Student: The target is a KH type-2 domain-containing protein from Candidatus Lokiarchaeota: MLSTTHNSFIDDMLFYQKLSVRKKFSNKELLLYHYFYDSTKIFPRNIIIVKDIVFFFLDNEKYFEANSRLPYLRKKFQNRRIVLVREEGVLVNLIFGFFPDPYIHRIRIGKNTNTGQILIIIGFLSYEERGIAVGCNGDYIKAINSIFENYVKFTDYQGFQIKIRCEVVNL

The starting nanobody, numbered sequentially along its chain, is: EVQLVESGGGLVQPGRSLTLSCAASGSNFSTSLMGWYRQAPGKQRELVAAILVVRKFYADSVKGRFTISRDNAKNSIYLQMNSLRPEDTALYYCARFDSGPDDKIYWGQGTQVTVSS

Modelled complex:
């Protein structure tokens, strides 16, 4: 059973939670690191591979430079999807970093009372924008949730788990 | 054509040091990703250290004991191995990464390091 909270103070505390993203560099990540540097002359902060999606985490000051080269990068990585993410140490900022294109109308918090899992519900004003956020067959939102499950650690809450859902806001 | 020649392996006592060298051929050495891997008998080949320009990567098991370095004038990388332990015994391979979408790693022949009393 999922529920939502109405306590805005608790919501603020959750959104501003500090976090870190685990680094793991196998041969695959090192090859991608090298190729990304060759293409952009930018050292990524981290690389996470989820199925066919490659997430390059970048310093904020390098993000826009790398993003200007994104069409070139995509040509070079034709058999993989490339996503550039500003690496952030605060939950809400990282969430926005995963969704640079669609307009986020609102974010609300729910809680699975059986598991203690926090549900982050992102609201969009159209099915088209929600579609961008979730990806084909929901593959993008599944990849983001895999990152939160397997790579994200929260500084102040051991075992803290979040799951992100996307909805269209009824107006 | 990429060719990699390792040297500097040998038999040493625990706690001692060795320096491995790898001479590389091919263009763009200074901007290539290169590294050292090792393979102990019955185990899979594992990363020890890698270097891209100034950025270095180390396996947790060797951090603080091993140092990778690069000399672009000699087209060479080095692995300084300090405080050697018996578990560092392995065949050590030099590697050069291809920066293409089809990802290829070029390997040297390997140089044996044996740490034994």
């Amino acid at each position: 059973m999922l529920s939502t909270t109405h306590n805005s103070f608790i919501d603020d505390m959750l959104f501003y939670q500090k976090l870190s993203v685990r680094k793991k560099f196998s041969n695959k990540e090192l090859l991608l690191y090298h190729y990304f540097y060759d293409s952009t002359k930018i050292f990524p902060r981290n690389i996470i591979i989820v199925k066919d999606i490659v997430f390059f985490f970048l310093d904020n000051e390098k993000y826009f430079e790398a993003n200007s080269r994104l069409p070139y990068l995509r040509k070079k990585f034709q058999n993989r999807r490339i996503v550039l993410v500003r690496e952030e140490g605060v939950l809400v900022n990282l969430i926005f970093g995963f969704f640079p294109d669609p307009y986020i109308h609102r974010i609300r918090i729910g809680k699975n009372t059986n598991t203690g899992q926090i549900l982050i519900i992102i609201g969009f004003l159209s099915y088209e924008e929600r579609g961008i956020a979730v990806g084909c067959n929901g593959d993008y939102i599944k990849a983001i949730n895999s990152i939160f499950e397997n790579y994200v650690k929260f500084t102040d809450y051991q075992g803290f788990q979040i799951k992100i859902r996307c909805e269209v806001v009824n107006l | 054509e990429v060719q990699l020649v390792e040297s500097g392996g040998g038999l040493v006592q625990p706690g001692r040091s060795l320096t491995l060298s790898c001479a590389a051929s091919g263009s763009n050495f200074s901007t290539s990703l290169m590294g050292w891997y090792r393979q102990a008998p019955g185990k899979q080949r594992e990363l020890v250290a890698a270097i891209l320009v100034v950025r270095k990567f180390y396996a947790d098991s060797v951090k603080g004991r091993f140092t990778i370095s690069r000399d672009n004038a000699k087209n060479s990388i080095y692995l300084q191995m300090n405080s050697l332990r018996p578990e560092d015994t392995a065949l050590y391979y030099c590697a050069r990464f291809d920066s293409g979408p089809d990802d290829k790693i070029y390997w040297g022949q390997g140089t044996q390091v044996t740490v034994s009393s």

Tutor: Every structure and binding outcome here is a computer prediction, not a measurement.

Student: The binder's Leu52, in CDR2, sits against target Tyr33, His34, Tyr37 and Phe43. Does Leu52→Tyr give stronger binding than the starting design, our first baseline?

Tutor: No, predicted binding weakens sharply. Tyrosine keeps three of those partners but loses Phe43, and binder Ser99 loses its hydrogen bond to target Asp38. The larger ring probably fits this aromatic cluster poorly.

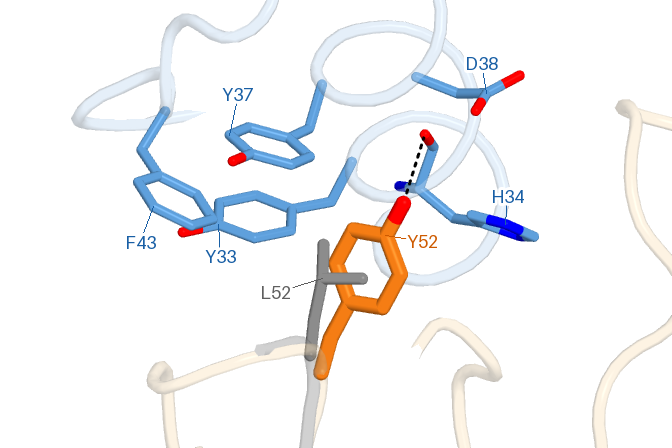
Leu52→Tyr with target Tyr33, His34, Tyr37 and Phe43, showing the old side chain in gray, the new in orange and the target's residues in blue. Here and below, any dashes link polar atoms that lie close in one sampled model; the text follows the consensus of the predictions, so the two can differ.

Student: In CDR3, Ser99 touches target His34 and Tyr35 and hydrogen-bonds to Asp38. How does Ser99→Pro affect complex formation?

Tutor: It is predicted to have little effect, so serine stays. Proline keeps both ring contacts without the hydrogen bond, suggesting that this bond is dispensable or that packing compensates.

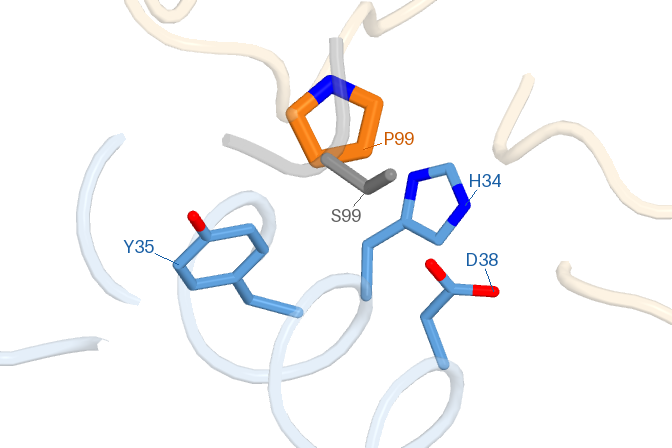
Ser99→Pro with target His34, Tyr35 and Asp38.

Student: Val53 in CDR2 rests on target Tyr37. What is expected of Val53→Trp?

Tutor: Binding is likely impaired. Tryptophan meets target Phe43 instead, and binder Arg55 loses its hydrogen bond to target Tyr33. The extra bulk may displace the loop.

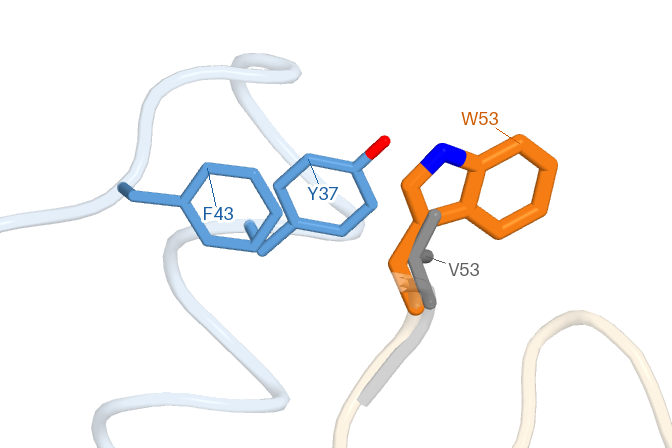
Val53→Trp with target Tyr37 and Phe43.

Student: Back at Ser99, beside target His34, Tyr35 and Asp38, does Ser99→His strengthen binding?

Tutor: Yes, stronger binding is predicted, and this becomes the baseline. Histidine keeps serine's contacts, adds packing against Asp38 and gains a backbone hydrogen bond with target Lys76. Its ring plausibly fills more space while still offering a polar partner to the aspartate.

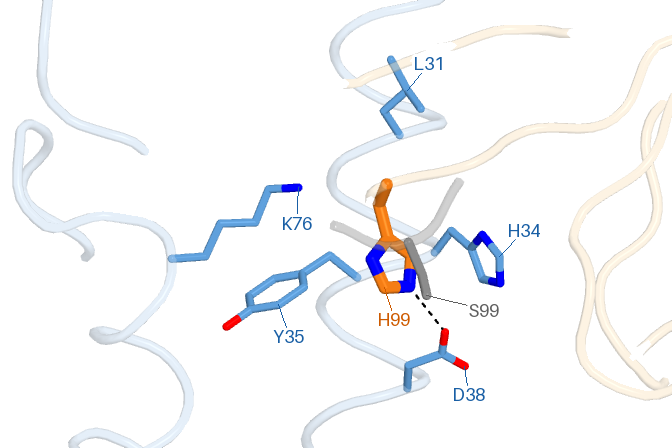
Ser99→His with target His34, Tyr35, Asp38 and Lys76.

Student: With His99 in the binder, what does Leu52→Tyr do to complex formation? The leucine still touches target Tyr33, His34, Tyr37 and Phe43.

Tutor: The complex is predicted to be strongly disfavoured, with no reliable bound arrangement. Tyrosine fares badly in both backgrounds, which points to a problem of local fit.

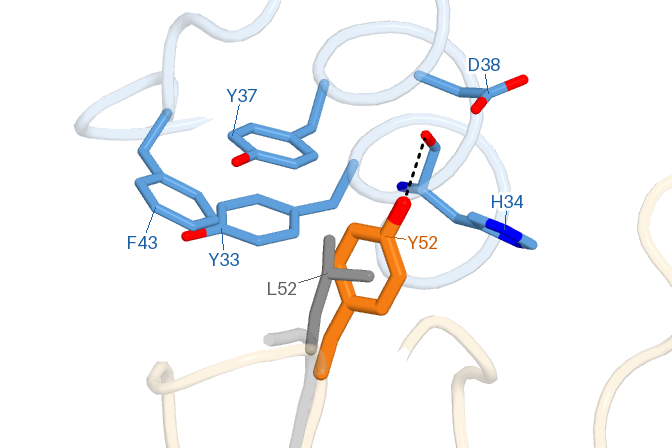
Leu52→Tyr with target Tyr33, His34, Tyr37 and Phe43.

Student: Binder His99 engages target His34, Tyr35, Asp38 and Lys76. How should His99→Gln compare with the baseline?

Tutor: Expect greatly impaired binding. Glutamine hydrogen-bonds to His34 and Asp38, and binder Asp103 gains a bond to Tyr35, but the Asp38 packing and Lys76 bond disappear. Histidine's shape seems to matter more than additional hydrogen bonds.

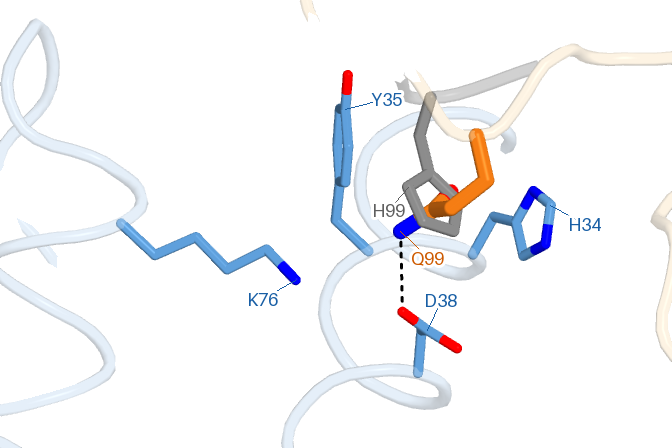
His99→Gln with target His34, Tyr35, Asp38 and Lys76, the old binder laid onto the new pose.

Student: Arg55 in CDR2 lies against target Tyr33 and Phe43 and hydrogen-bonds to Tyr33, but sits near the similarly charged Lys23. Does Arg55→Phe strengthen binding?

Tutor: No, computed binding is far weaker, and the binder cannot be placed with confidence. Any relief from charge repulsion is apparently outweighed by losing arginine.

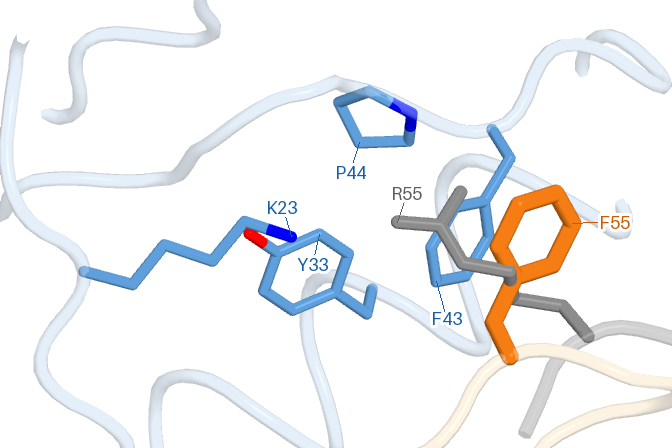
Arg55→Phe with target Lys23, Tyr33 and Phe43.

Student: Ile105 in CDR3 leans on target Asn27. What is the prediction for the complex with Ile105→His?

Tutor: Its formation is predicted to be heavily disfavoured. No dependable structure emerges, so I can only suggest that a polar ring substitutes poorly for a branched hydrocarbon here.

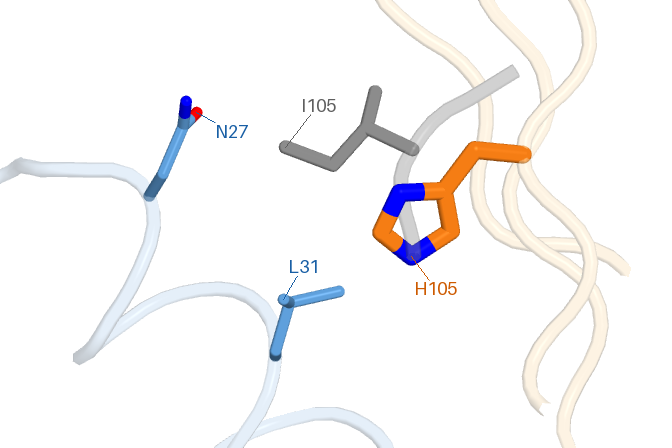
Ile105→His with target Asn27 and Leu31.

Student: Phe57 in CDR2 contacts target Phe25, Leu30 and Tyr33. What should I expect from Phe57→His?

Tutor: Predicted binding falls far below the baseline, and the bound geometry is uncertain. That target patch is largely hydrophobic, so a smaller, more polar ring probably covers it less well.

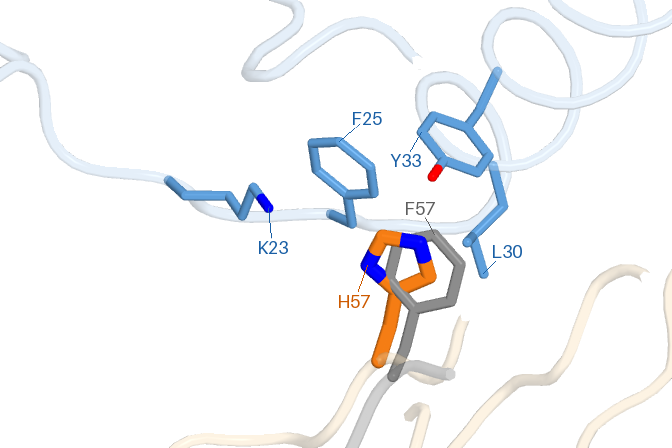
Phe57→His with target Phe25, Leu30 and Tyr33.

Student: Does Arg55→Tyr improve on the arginine that contacts target Tyr33 and Phe43?

Tutor: No, modelled binding weakens, though less than with phenylalanine. Tyrosine lies against target Tyr37 and Phe43. Binder Leu47 reaches target Phe25 and binder Phe57 reaches Phe43, while binder Leu52 loses target Tyr33. The new packing may not repay the reduced contact with Tyr33.

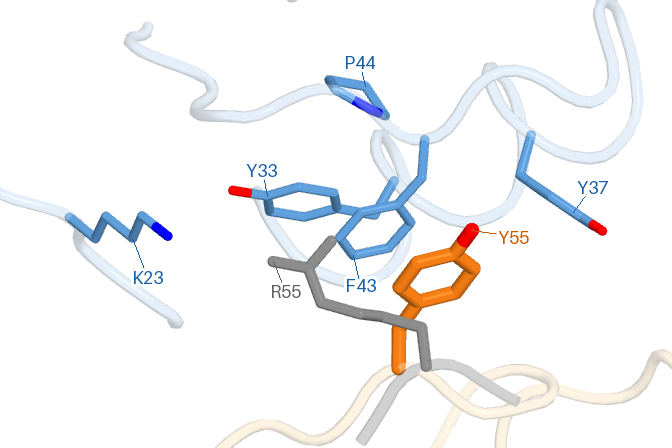
Arg55→Tyr with target Tyr33, Tyr37 and Phe43.

Student: Arg55→Gly removes the side chain touching target Tyr33 and Phe43. How does complex formation respond?

Tutor: It is predicted to be strongly disfavoured, with no trustworthy placement of the binder. Glycine offers no side-chain packing and may also loosen the loop.

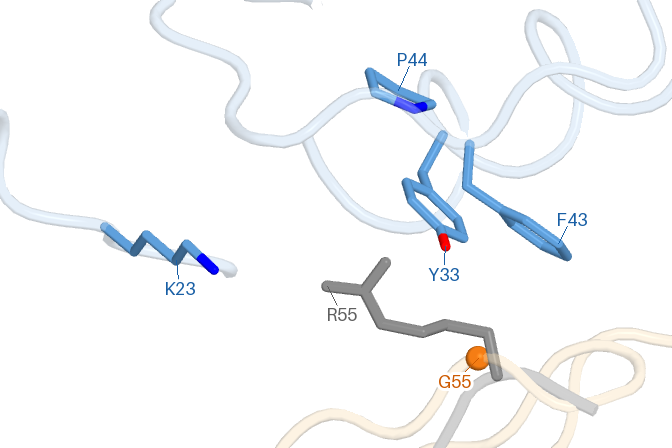
Arg55→Gly with target Lys23, Tyr33 and Phe43.

Student: In CDR1, Leu33 nestles against target Leu30 and His34. What is the expected result of Leu33→Thr?

Tutor: Binding is likely much impaired, and no clear binding mode is predicted. Threonine is shorter and more polar, so it presumably cannot fill the same space.

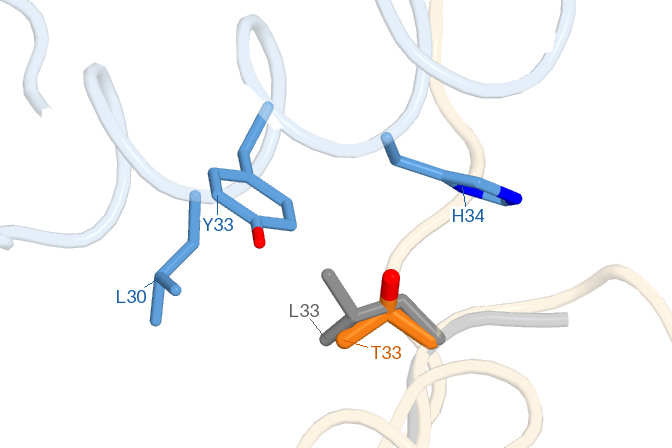
Leu33→Thr with target Leu30, Tyr33 and His34, the variant laid onto the earlier design's pose.

Student: Asp98 in CDR3 only grazes target Leu31. Does Asp98→Thr tighten binding?

Tutor: No, predicted binding roughly matches the baseline, so aspartate stays. Threonine is just as peripheral. Binder Arg55 loses its hydrogen bond to target Tyr33 at no evident cost, so that bond alone probably does not explain arginine's value.

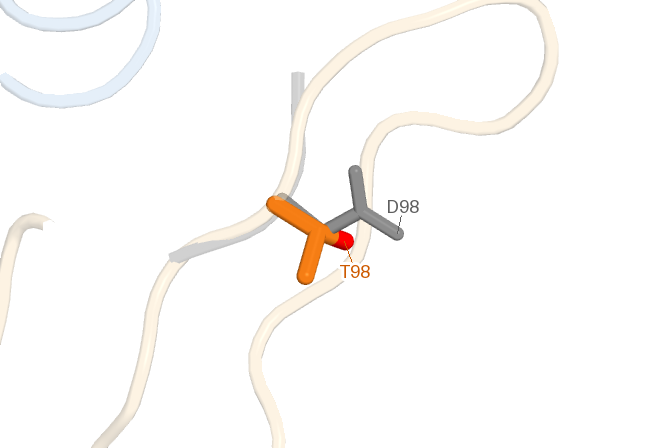
Asp98→Thr, with no target residue near enough to draw.

Student: Returning to Ile105, against target Asn27, what does Ile105→Tyr do to the complex?

Tutor: Its formation is predicted to be far less favourable. Tyrosine merely brushes target Leu31, and binder Phe97 loses target Leu30. Both rings tried here do poorly, suggesting that the site prefers a compact aliphatic shape.

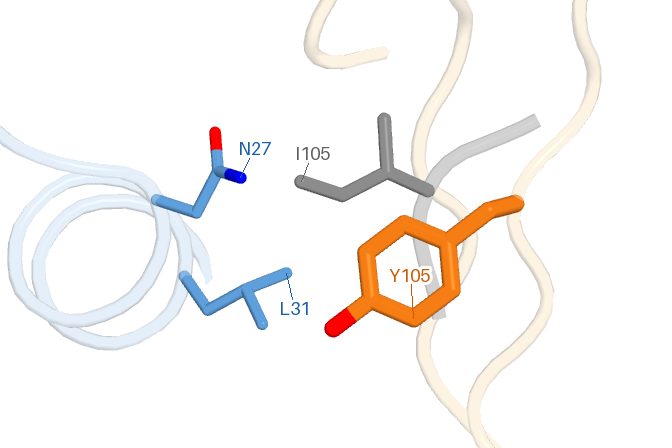
Ile105→Tyr with target Asn27 and Leu31.

Student: What is expected of Arg55→Leu, where arginine meets target Tyr33 and Phe43?

Tutor: Expect much poorer binding. Leucine touches both rings without the hydrogen bond. Binder Leu47 and Phe97 gain target Phe25 and Asn27 respectively, while binder His99 stops packing against target Asp38. Arginine's combination of length and polarity may matter, but the contacts do not fully explain so large a drop.

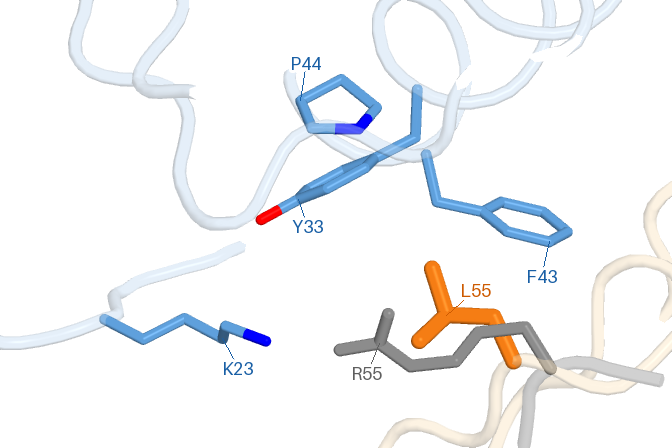
Arg55→Leu with target Lys23, Tyr33 and Phe43.

Student: Ala50 in CDR2 makes no consistent contact with the target. Does Ala50→Trp give stronger binding?

Tutor: Yes, predicted binding strengthens, and this mutation joins His99 in the baseline. Tryptophan covers target Phe25, Leu30 and Tyr33. Binder Phe57 gives up the latter two and reaches target Lys23, while binder Leu33 gains target Tyr33 and binder Phe97 gains target Asn27. The large ring probably fills hydrophobic space that alanine leaves open.

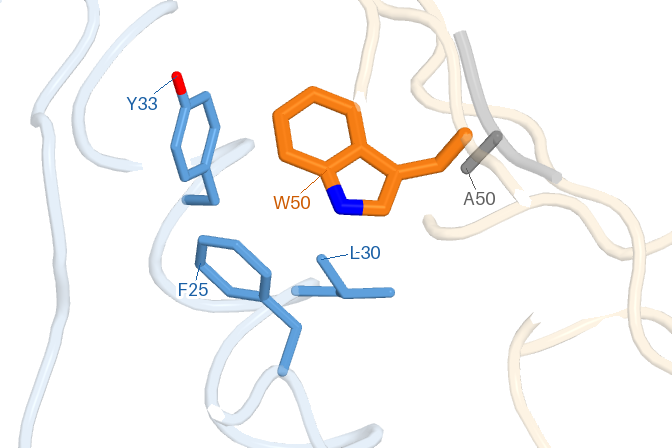
Ala50→Trp with target Phe25, Leu30 and Tyr33.

Student: Phe97 in CDR3 now touches target Asn27, Leu30 and Leu31, with a backbone hydrogen bond to His34. How does Phe97→Asn affect complex formation?

Tutor: It is predicted to be severely disfavoured, leaving no convincing bound structure. A small amide probably cannot replace a hydrophobic ring over those leucines.

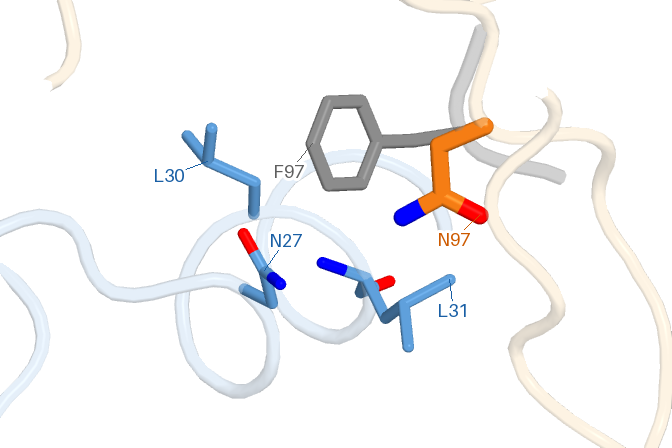
Phe97→Asn with target Asn27, Leu30 and Leu31, the variant laid onto the earlier design's pose.

Student: Thr31 in CDR1 makes a backbone hydrogen bond with target His34. What is expected in the Thr31→Ser trial?

Tutor: Predicted binding is comparable to the baseline, so threonine stays. Serine keeps the bond, which presumably depends little on the side chain.

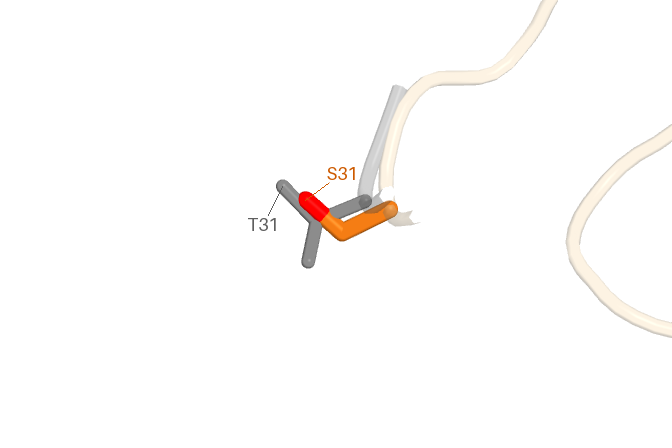
Thr31→Ser, with no target residue near enough to draw.

Student: Which design is best overall?

Tutor: The one carrying Ser99→His and Ala50→Trp. It has a confidently modelled interface and is predicted to bind far better than the start: EVQLVESGGGLVQPGRSLTLSCAASGSNFSTSLMGWYRQAPGKQRELVAWILVVRKFYADSVKGRFTISRDNAKNSIYLQMNSLRPEDTALYYCARFDHGPDDKIYWGQGTQVTVSS

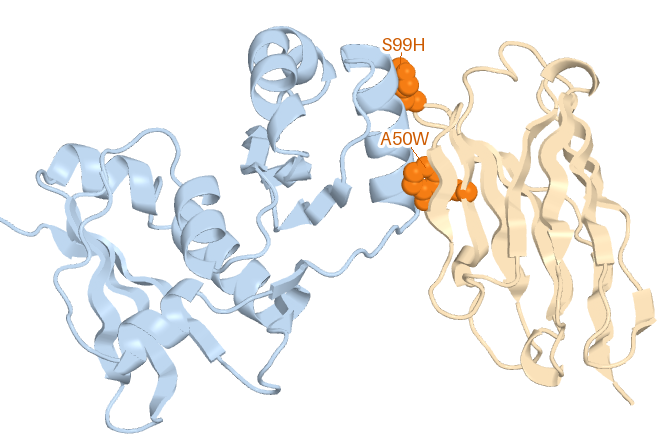
The final complex, with the target pale blue, the binder pale orange, and the Ala50→Trp and Ser99→His side chains as orange spheres.

Student: What does this target want from a binder?

Tutor: The predictions favour close hydrophobic cover of a mostly helical site. On the binder, that means a large aromatic at 50 over target Phe25, Leu30 and Tyr33, with phenylalanine beside it at 57. It also means phenylalanine at 97 over target Leu30 and Leu31, leucines at 33 and 52 around target Tyr33 and His34, and compact branched side chains at 53 and 105.

Among polar residues, they favour histidine at 99, which both packs against and hydrogen-bonds to target Asp38, and arginine at 55 beside target Phe43. Binder positions 31 and 98 tolerate the mutations tried. The predictions argue against putting rings at 52, 53 or 105, replacing Arg55 with the hydrophobic residues tried or glycine, and trading hydrophobic contacts for smaller polar groups. Added bulk is favoured where a small residue appears to leave room.